# Notebook: an antibody Fv against a PilZ domain-containing protein

## The two chains and the site

The target was a PilZ domain-containing protein from Qipengyuania, possibly one domain of a longer chain. PilZ domains are best known as sensors of the bacterial messenger cyclic di-GMP.

Target sequence: MTLQQRTFDRAASNLVIDCIVLRRRERAILCDISASGCRMELFDGFVQLGSTIIFELDERLAFAGEVVWTRGGEAGVQFTKPLPASIMTALEM

Starting binder, heavy-chain and light-chain variable domains: VH: EVKLHQSGAELVNPGASVKISCKAPGYTSSDYRMEWVKQRPGHGLEWIGEIDTGDGETNYNEKFKDKATFTADTSSNTAYMQLSSLTSDDSAVYYCAKNLFEYWGQGTTVTVSS VL: DIELTQSPSSMYASLGERVTITCKASQDVDQKLNWFQQKPGKSPKTLIYHANVLADGVPSRFSGSGSGQDYSLIISSLEFEDMGIYYCLQGYDPPYTFGGGTKLELK

The predicted pose of the binder on its target:
Amino acid sequence: MTLQQRTFDRAASNLVIDCIVLRRRERAILCDISASGCRMELFDGFVQLGSTIIFELDERLAFAGEVVWTRGGEAGVQFTKPLPASIMTALEM
Amino acid sequence: EVKLHQSGAELVNPGASVKISCKAPGYTSSDYRMEWVKQRPGHGLEWIGEIDTGDGETNYNEKFKDKATFTADTSSNTAYMQLSSLTSDDSAVYYCAKNLFEYWGQGTTVTVSS
Amino acid sequence: DIELTQSPSSMYASLGERVTITCKASQDVDQKLNWFQQKPGKSPKTLIYHANVLADGVPSRFSGSGSGQDYSLIISSLEFEDMGIYYCLQGYDPPYTFGGGTKLELK
Repeated sequence: MTLQQRTFDRAASNLVIDCIVLRRRERAILCDISASGCRMELFDGFVQLGSTIIFELDERLAFAGEVVWTRGGEAGVQFTKPLPASIMTALEM
Repeated sequence: EVKLHQSGAELVNPGASVKISCKAPGYTSSDYRMEWVKQRPGHGLEWIGEIDTGDGETNYNEKFKDKATFTADTSSNTAYMQLSSLTSDDSAVYYCAKNLFEYWGQGTTVTVSS
Repeated sequence: DIELTQSPSSMYASLGERVTITCKASQDVDQKLNWFQQKPGKSPKTLIYHANVLADGVPSRFSGSGSGQDYSLIISSLEFEDMGIYYCLQGYDPPYTFGGGTKLELK
């Protein structure tokens, strides 16, 4: 049984999340989230290829990734390690 | 509710230039993208372009590259758009917007007299 | 340039009615499709980011859906304050482009 089988309405994987980019706290929209990566876009500012992004769900839940491509204001992120089940559950995946 | 504050309405002659200002709240990041949008009655909304206020890098809609010039003053958190060689087609309401269009200015009406 | 075609261009609806407005892109915009509401004499107000993310302070009766070229804005139960013009915007490929708008009026 796979938790990650998404329906059309389950495209709710798009979500707003706080992150840290270059020591600044920013808000981002995440899309196409999987255990290994996502697409993202900052509300304010730009990310650079190769940058490390820290995503924060709350004070105790965080995960990190690296920007592996950019396109306009959007970026692809590969997580430094596969997201654990606790984070996947918190993202409602 | 965050407000971007734009400069006031302009009534100008054909061939003149106008410079519209857009002031962001002072507590935001000094480096951000400011979007500029044109709205004419019956023509909807058109994206003019954007400026990164940190390094001044711009991206213009090709339609407007010879019409609009973006600048910014990071010390005052103010972005500017200058419109040159004004014609009646430039009569419109002009908006600034920030943070993926989350925040919009109140609009600046430009009227080019005949 | 990516063309966005909104349907309908205008409509009348009753209080409490479910309203659907569509936006069709000329090519896949990968859910980088936003929705705005504009009332007469006011600036646009963002309702939906990236196809389906509800903006802060927007009532939960608003929702968005879609992928690829086909997107919808849904108002589950129309309220009096929902009258205005609704626009979609694609942020996928510059120049960013808006739909032509949908004017929503009460019956």

Residues are numbered sequentially along each chain. All structures and outcomes here are computed, not measured: each effect was read from how a structure prediction model rated the interfaces being compared.

The modelled site combined charged strand residues (Arg24, Arg27, Arg39, Glu41, Arg71 and Glu74 of the target) with a loop carrying Phe43, Asp44 and Phe46. In the starting model, the heavy chain covered that loop, with heavy-chain Lys98 paired to target Asp44 and heavy-chain Glu102 to target Arg27. The light chain reached Asn14, Ile29, Arg39, Glu41 and Arg71. Each candidate below was compared with the template, meaning the best design so far.

## CDR-H1 and the light-chain loops

The first candidate combined heavy-chain Tyr32Leu/Arg33Tyr/Glu102Ile with light-chain Asp30Ser. With these substitutions, the binder was predicted to bind the target far less strongly, and the template stayed as it was. Before the change, heavy-chain Arg33 lay against target Phe46, while heavy-chain Glu102 and light-chain Asp30 formed salt bridges with target Arg27 and Arg39. The variant had no reliably modelled placement. Removing several charges at once probably hurt, but the four effects cannot be separated.

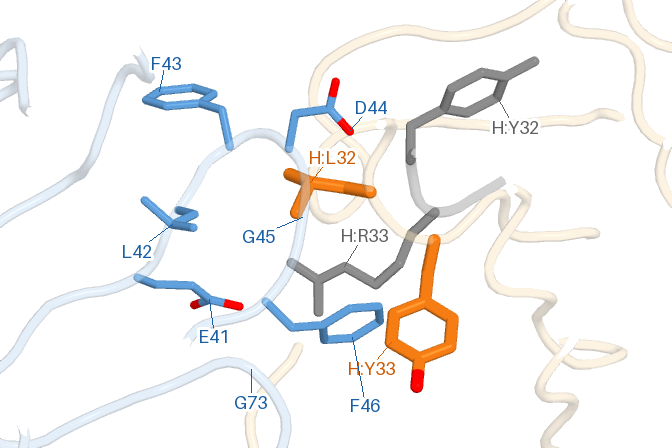
Heavy-chain Arg33Tyr and Tyr32Leu, old side chains gray and new ones orange, near target Phe43, Asp44 and Phe46 in blue, with the variant laid onto the earlier pose. Only one of the repeated predictions is pictured each time, with dashes for its possible hydrogen bonds; only those that persist from model to model count as bonds in the text.

The next candidate bore heavy-chain Ser29Asp and light-chain Asn52Gly. It underperformed the template by a wide margin in the predictions, so neither substitution was kept. Heavy-chain Ser29 had made only slight contact with target Arg24 and Asp44. The light-chain Asn52 side chain had hydrogen-bonded to the backbone of target Ala11, which glycine, lacking a side chain, cannot do. That loss alone hardly seems to explain so large a drop, and the variant's contacts could not be modelled dependably.

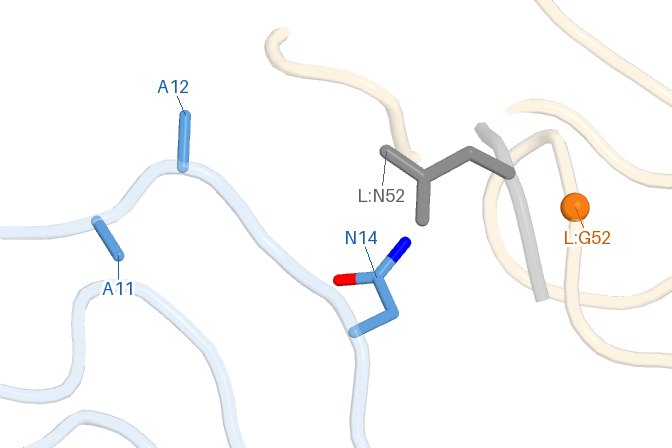
Light-chain Asn52Gly beside target Ala11, Ala12 and Asn14.

## The light chain near Arg71 and Arg39

Assessed light-chain Tyr92Trp; the binder was predicted to outperform the template, and tryptophan was carried forward. Residue 92 sits in CDR-L3. Both versions rested against target Arg71 and hydrogen-bonded to it through the binder backbone. The likely benefit was tryptophan's larger aromatic surface beside the arginine. Light-chain Asp30 also gained a backbone hydrogen bond to target Arg39.

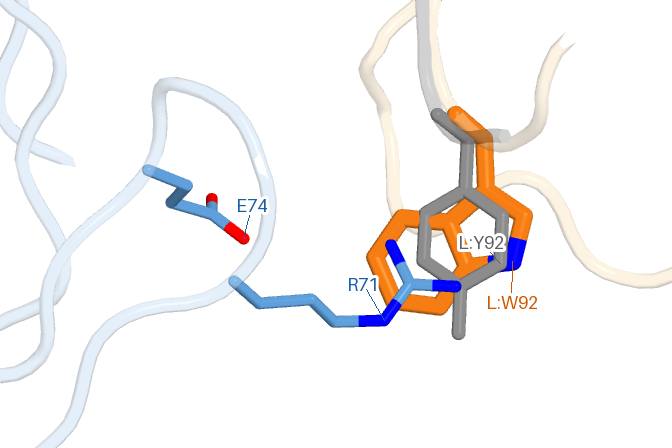
Light-chain Tyr92Trp beside target Arg71 and Glu74.

The following candidate underwent light-chain Asp30Ser alone. Its complex with the target was expected to form about as readily as the template's, and aspartate was retained. This CDR-L1 aspartate had a salt bridge with target Arg39 but also sat near target Asp32, which has the same charge. Serine gave up both interactions and kept the backbone hydrogen bond to Arg39. Losing an attraction and a repulsion together may have balanced out.

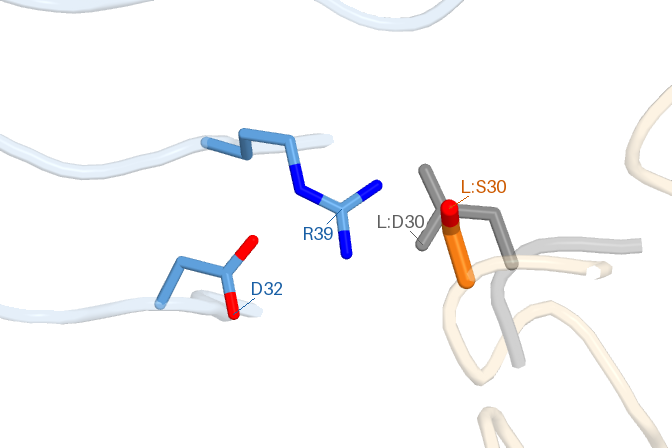
Light-chain Asp30Ser near target Asp32 and Arg39.

## Glu41, Phe43 and the centre of the site

Next came heavy-chain Arg33Thr/Leu100Arg. The edited binder was predicted to bind the target far less strongly, and the template was unchanged. In that template, heavy-chain Arg33 formed a salt bridge with target Glu41 and lay against Phe46, while heavy-chain Leu100 in CDR-H3 touched Glu41 and Phe43. Threonine carries no charge to pair with Glu41, and arginine puts a charge where a greasy side chain had met Phe43. Either change could have contributed; no dependable pose was available to tell them apart.

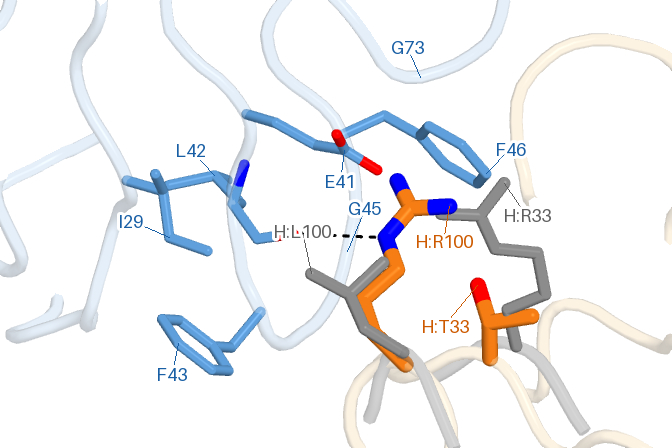
Heavy-chain Leu100Arg and Arg33Thr near target Glu41, Phe43 and Phe46.

A four-part candidate bore heavy-chain Asp52Tyr/Asn99Ala and light-chain Tyr49His/His50Tyr. It outperformed the template in the predictions, and all four substitutions were carried forward. Heavy-chain residue 52 stayed against target Phe46, heavy-chain residue 99 moved from Asp44 to Phe43, and light-chain residue 49 kept touching Ile29 and Phe43. Light-chain Tyr50 retained the backbone hydrogen bond to Asn14 and the contact with Ile29, then added Cys31 and a hydrogen bond to Glu74 beside the existing one to Glu41. The wider reach of Tyr50 is a plausible source of the gain, but nothing here isolates it from the other three.

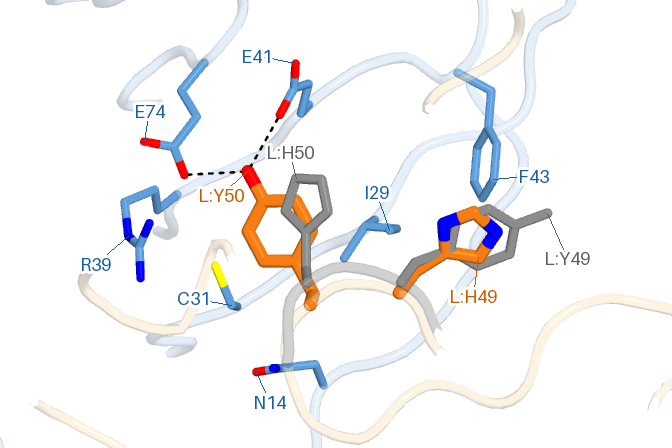
Light-chain His50Tyr and Tyr49His among target Asn14, Ile29, Glu41, Phe43 and Glu74.

## Phe46 and the light-chain residue 50 pocket

Assessed heavy-chain Asp55Ser; the binder was predicted to perform about like the template, so aspartate stayed. Asp55, in CDR-H2, had rested against target Phe46, and the shorter serine held no steady contact with the target. The contact was apparently dispensable, perhaps because other heavy-chain residues still covered Phe46.

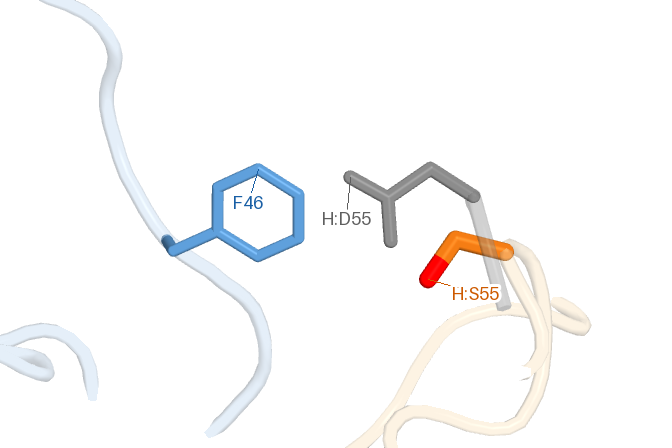
Heavy-chain Asp55Ser beside target Phe46.

The next candidate underwent light-chain Tyr50Trp. Its complex was predicted to form far less readily, and tyrosine was retained. The model placed the binder differently, with Trp50 against target Cys38, Arg39 and Trp69 instead of Asn14, Ile29, Cys31, Glu41 and Glu74. Tryptophan's greater bulk probably did not suit the space that tyrosine had occupied.

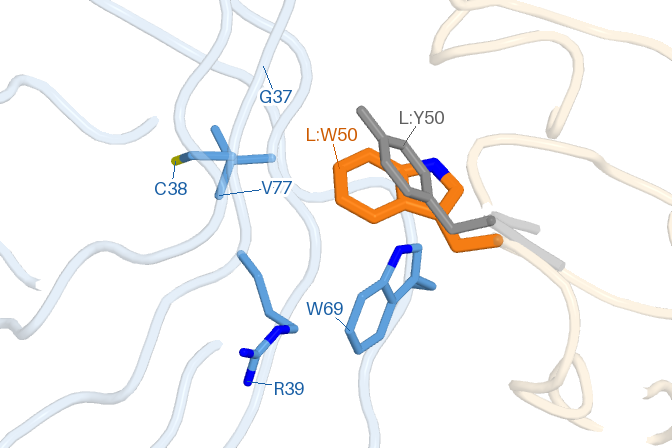
Light-chain Tyr50Trp near target Cys38, Arg39 and Trp69, with the old binder laid onto the new pose.

Then heavy-chain Tyr52Phe was paired with light-chain Asn52Arg. The binder carrying both was predicted to bind less strongly, a plain loss but not a collapse, and neither was kept. Heavy-chain Phe52 still lay against target Phe46. Light-chain Asn52 had hydrogen-bonded to target Asn14, whereas Arg52 lay against Ala12 instead, and light-chain Tyr50 lost its packing against Glu41. The contacts point towards the arginine as the more likely problem, though the pair was not separated.

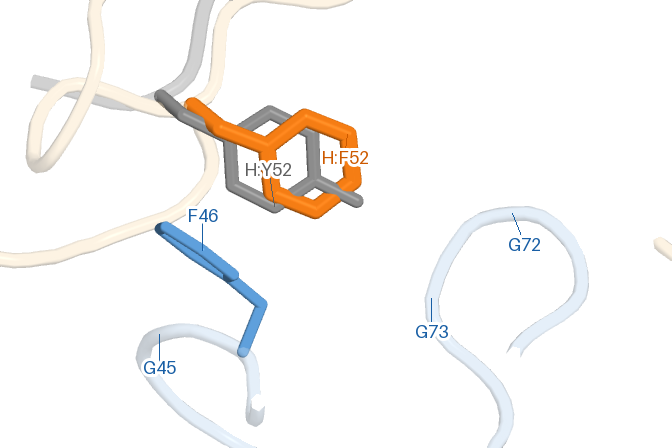
Heavy-chain Tyr52Phe beside target Phe46, Gly45, Gly72 and Gly73.

## Light-chain positions 32 and 92, with heavy-chain Lys98

The candidate bearing light-chain Lys32His/Trp92Tyr underperformed the template by a wide margin in the predictions, and the template was kept. Light-chain Lys32 had formed a salt bridge with target Glu41 and rested against Glu74; Trp92 had held Arg71. Histidine is shorter than lysine and often uncharged, so it was probably a poorer partner for two glutamates. No reliable pose was modelled.

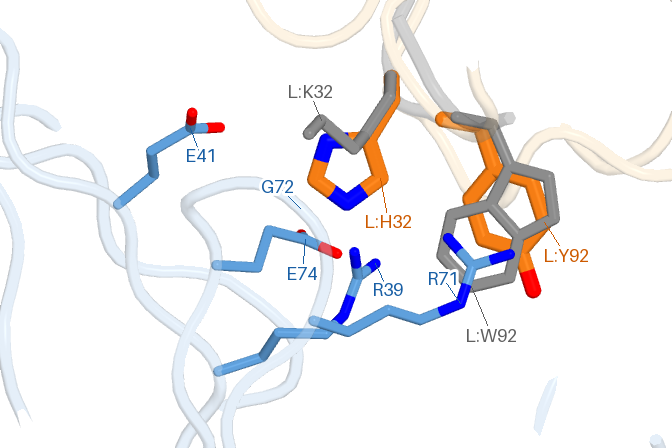
Light-chain Lys32His and Trp92Tyr near target Glu41, Arg71 and Glu74, with the variant laid onto the earlier pose.

Assessed light-chain Trp92Tyr by itself; the binder was predicted to perform about like the template, which remained in place. Tyrosine kept both the backbone hydrogen bond to target Arg71 and the contact with its side chain. Since this half of the previous pair was tolerated alone, the earlier collapse most likely depended on Lys32His.

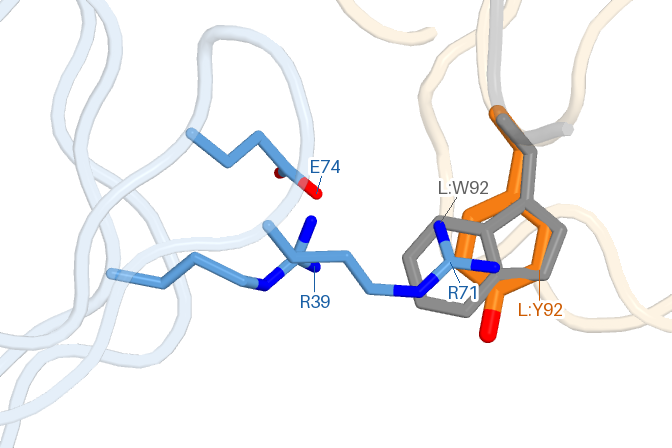
Light-chain Trp92Tyr beside target Arg39, Arg71 and Glu74.

Another candidate underwent heavy-chain Lys98Asn and light-chain Lys32Asn. Its complex was expected to form far less readily, and both lysines were retained. Heavy-chain Lys98 had paired with target Asp44, and light-chain Lys32 with target Glu41. Asparagine is polar but uncharged, so both salt bridges were out of reach. That probably explains much of the loss, without showing how much belonged to each position.

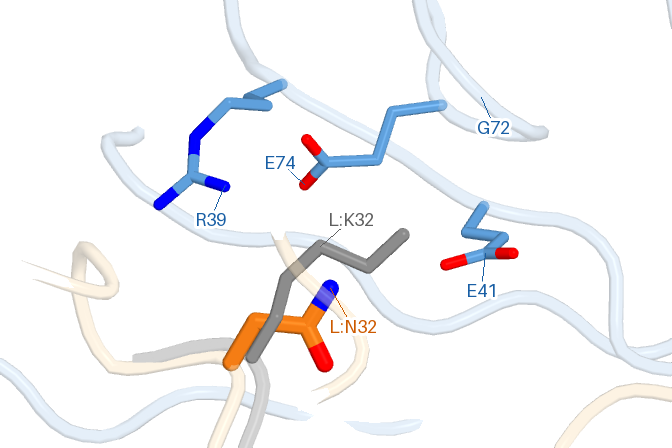
Light-chain Lys32Asn near target Glu41 and Glu74, with the variant laid onto the earlier pose.

## Arg27, the two glutamates and Arg39

With heavy-chain Glu102Asp, the binder was predicted to bind the target about as strongly as the template, and glutamate stayed. Glu102 had formed a salt bridge with target Arg27. The shorter aspartate lost it and made only slight contact with Phe43, but light-chain Asp56 formed a salt bridge with Arg27 instead. That replacement may have covered the loss.

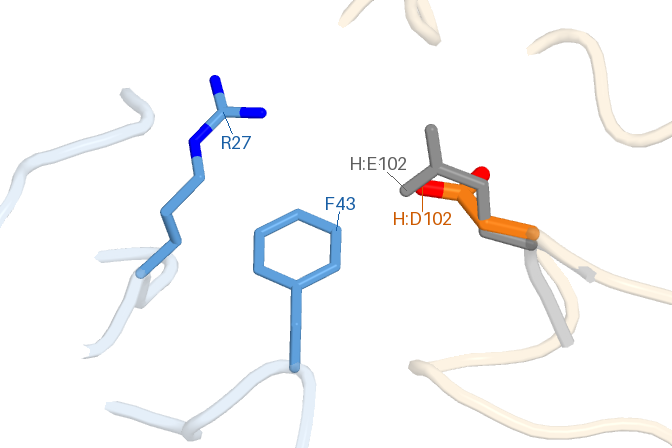
Heavy-chain Glu102Asp near target Arg27 and Phe43.

The candidate bearing heavy-chain Ser29Gln and light-chain Tyr50Phe underperformed the template by a wide margin in the predictions, so both original residues remained. Heavy-chain Ser29 had only grazed target Arg24 and Glu26. Light-chain Tyr50 had hydrogen-bonded to Glu41 and Glu74, and phenylalanine lacks the hydroxyl needed for this. Losing that polar group is the likelier cause, though the glutamine cannot be ruled out.

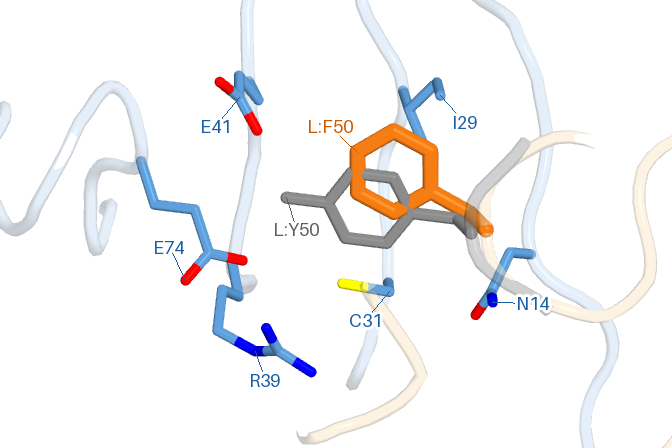
Light-chain Tyr50Phe near target Asn14, Ile29, Glu41 and Glu74, with the variant laid onto the earlier pose.

Assessed heavy-chain Tyr103Gln with light-chain Asp30Ser; the binder was predicted to outperform the template, and both substitutions were carried forward. Heavy-chain Tyr103 had made slight contact with target Arg27, and Gln103 made none that lasted. Light-chain Asp30 had formed salt bridges with Arg6 and Arg39 while sitting near Asp32; Ser30 kept only the backbone hydrogen bond to Arg39. Heavy-chain Asp31 gained a backbone-to-backbone hydrogen bond with Gly45. Relief of the repulsion from Asp32 may have helped, but Asp30Ser alone had made little difference in an earlier template, so the gain cannot be assigned to either substitution.

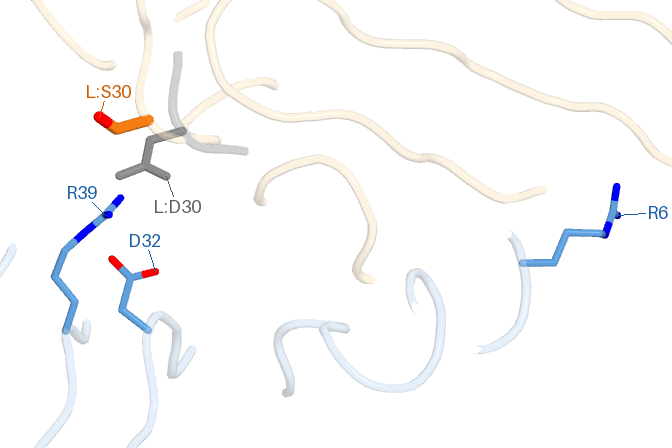
Light-chain Asp30Ser near target Arg6, Asp32 and Arg39.

## The finished interface

This last candidate was the overall best, with a large predicted improvement over the starting binder. It carried heavy-chain Asp52Tyr/Asn99Ala/Tyr103Gln and light-chain Asp30Ser/Tyr49His/His50Tyr/Tyr92Trp. Its interface was modelled with confidence, but whether it binds in reality is unknown.

Final binder, heavy-chain and light-chain variable domains: VH: EVKLHQSGAELVNPGASVKISCKAPGYTSSDYRMEWVKQRPGHGLEWIGEIYTGDGETNYNEKFKDKATFTADTSSNTAYMQLSSLTSDDSAVYYCAKALFEQWGQGTTVTVSS VL: DIELTQSPSSMYASLGERVTITCKASQDVSQKLNWFQQKPGKSPKTLIHYANVLADGVPSRFSGSGSGQDYSLIISSLEFEDMGIYYCLQGWDPPYTFGGGTKLELK

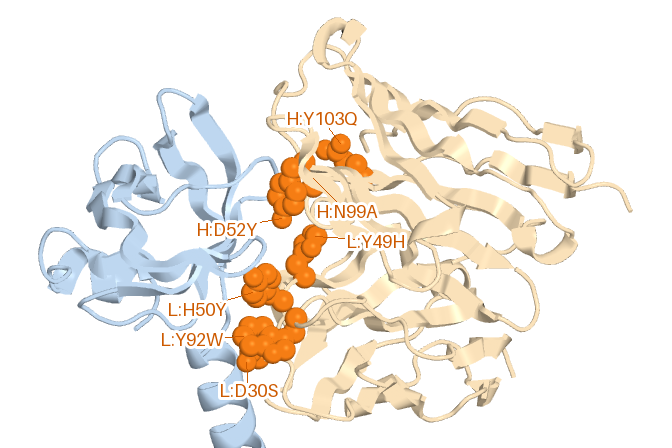
The whole final complex, with the target pale blue, the binder pale orange and the side chains that differ from the start shown as orange spheres.

## What this target wants from a binder

The predictions favor matching the target's charges. Light-chain position 32 wants lysine for Glu41 and Glu74: histidine was strongly implicated in one collapse, and asparagine was part of another. Heavy-chain Arg33 for Glu41 and Lys98 for Asp44 also look worth keeping, although they were only changed alongside other residues. At heavy-chain position 102, an acid suits Arg27; glutamate and aspartate were predicted to be equivalent, while isoleucine appeared only in a failed group.

Light-chain position 50 wants tyrosine, which combines an aromatic ring with a hydroxyl that can serve the two glutamates. Tryptophan alone was predicted to be far worse, and phenylalanine was poor in combination. Light-chain position 92 wants an aromatic residue against Arg71; tryptophan helped at first, but tyrosine later did about as well.

Around Phe43 and Phe46, the predictions favor heavy-chain Leu100 and an aromatic residue at heavy-chain position 52, with less certainty because both were tested only in groups. Heavy-chain position 55 and light-chain position 30 tolerate serine.

What to avoid is stripping charge from the salt-bridging positions, adding bulk at light-chain position 50, or, more tentatively, replacing light-chain Asn52 with glycine or arginine. Heavy-chain Ser29 is also best left alone: both of its replacements appeared in failed pairs, though neither was tested by itself.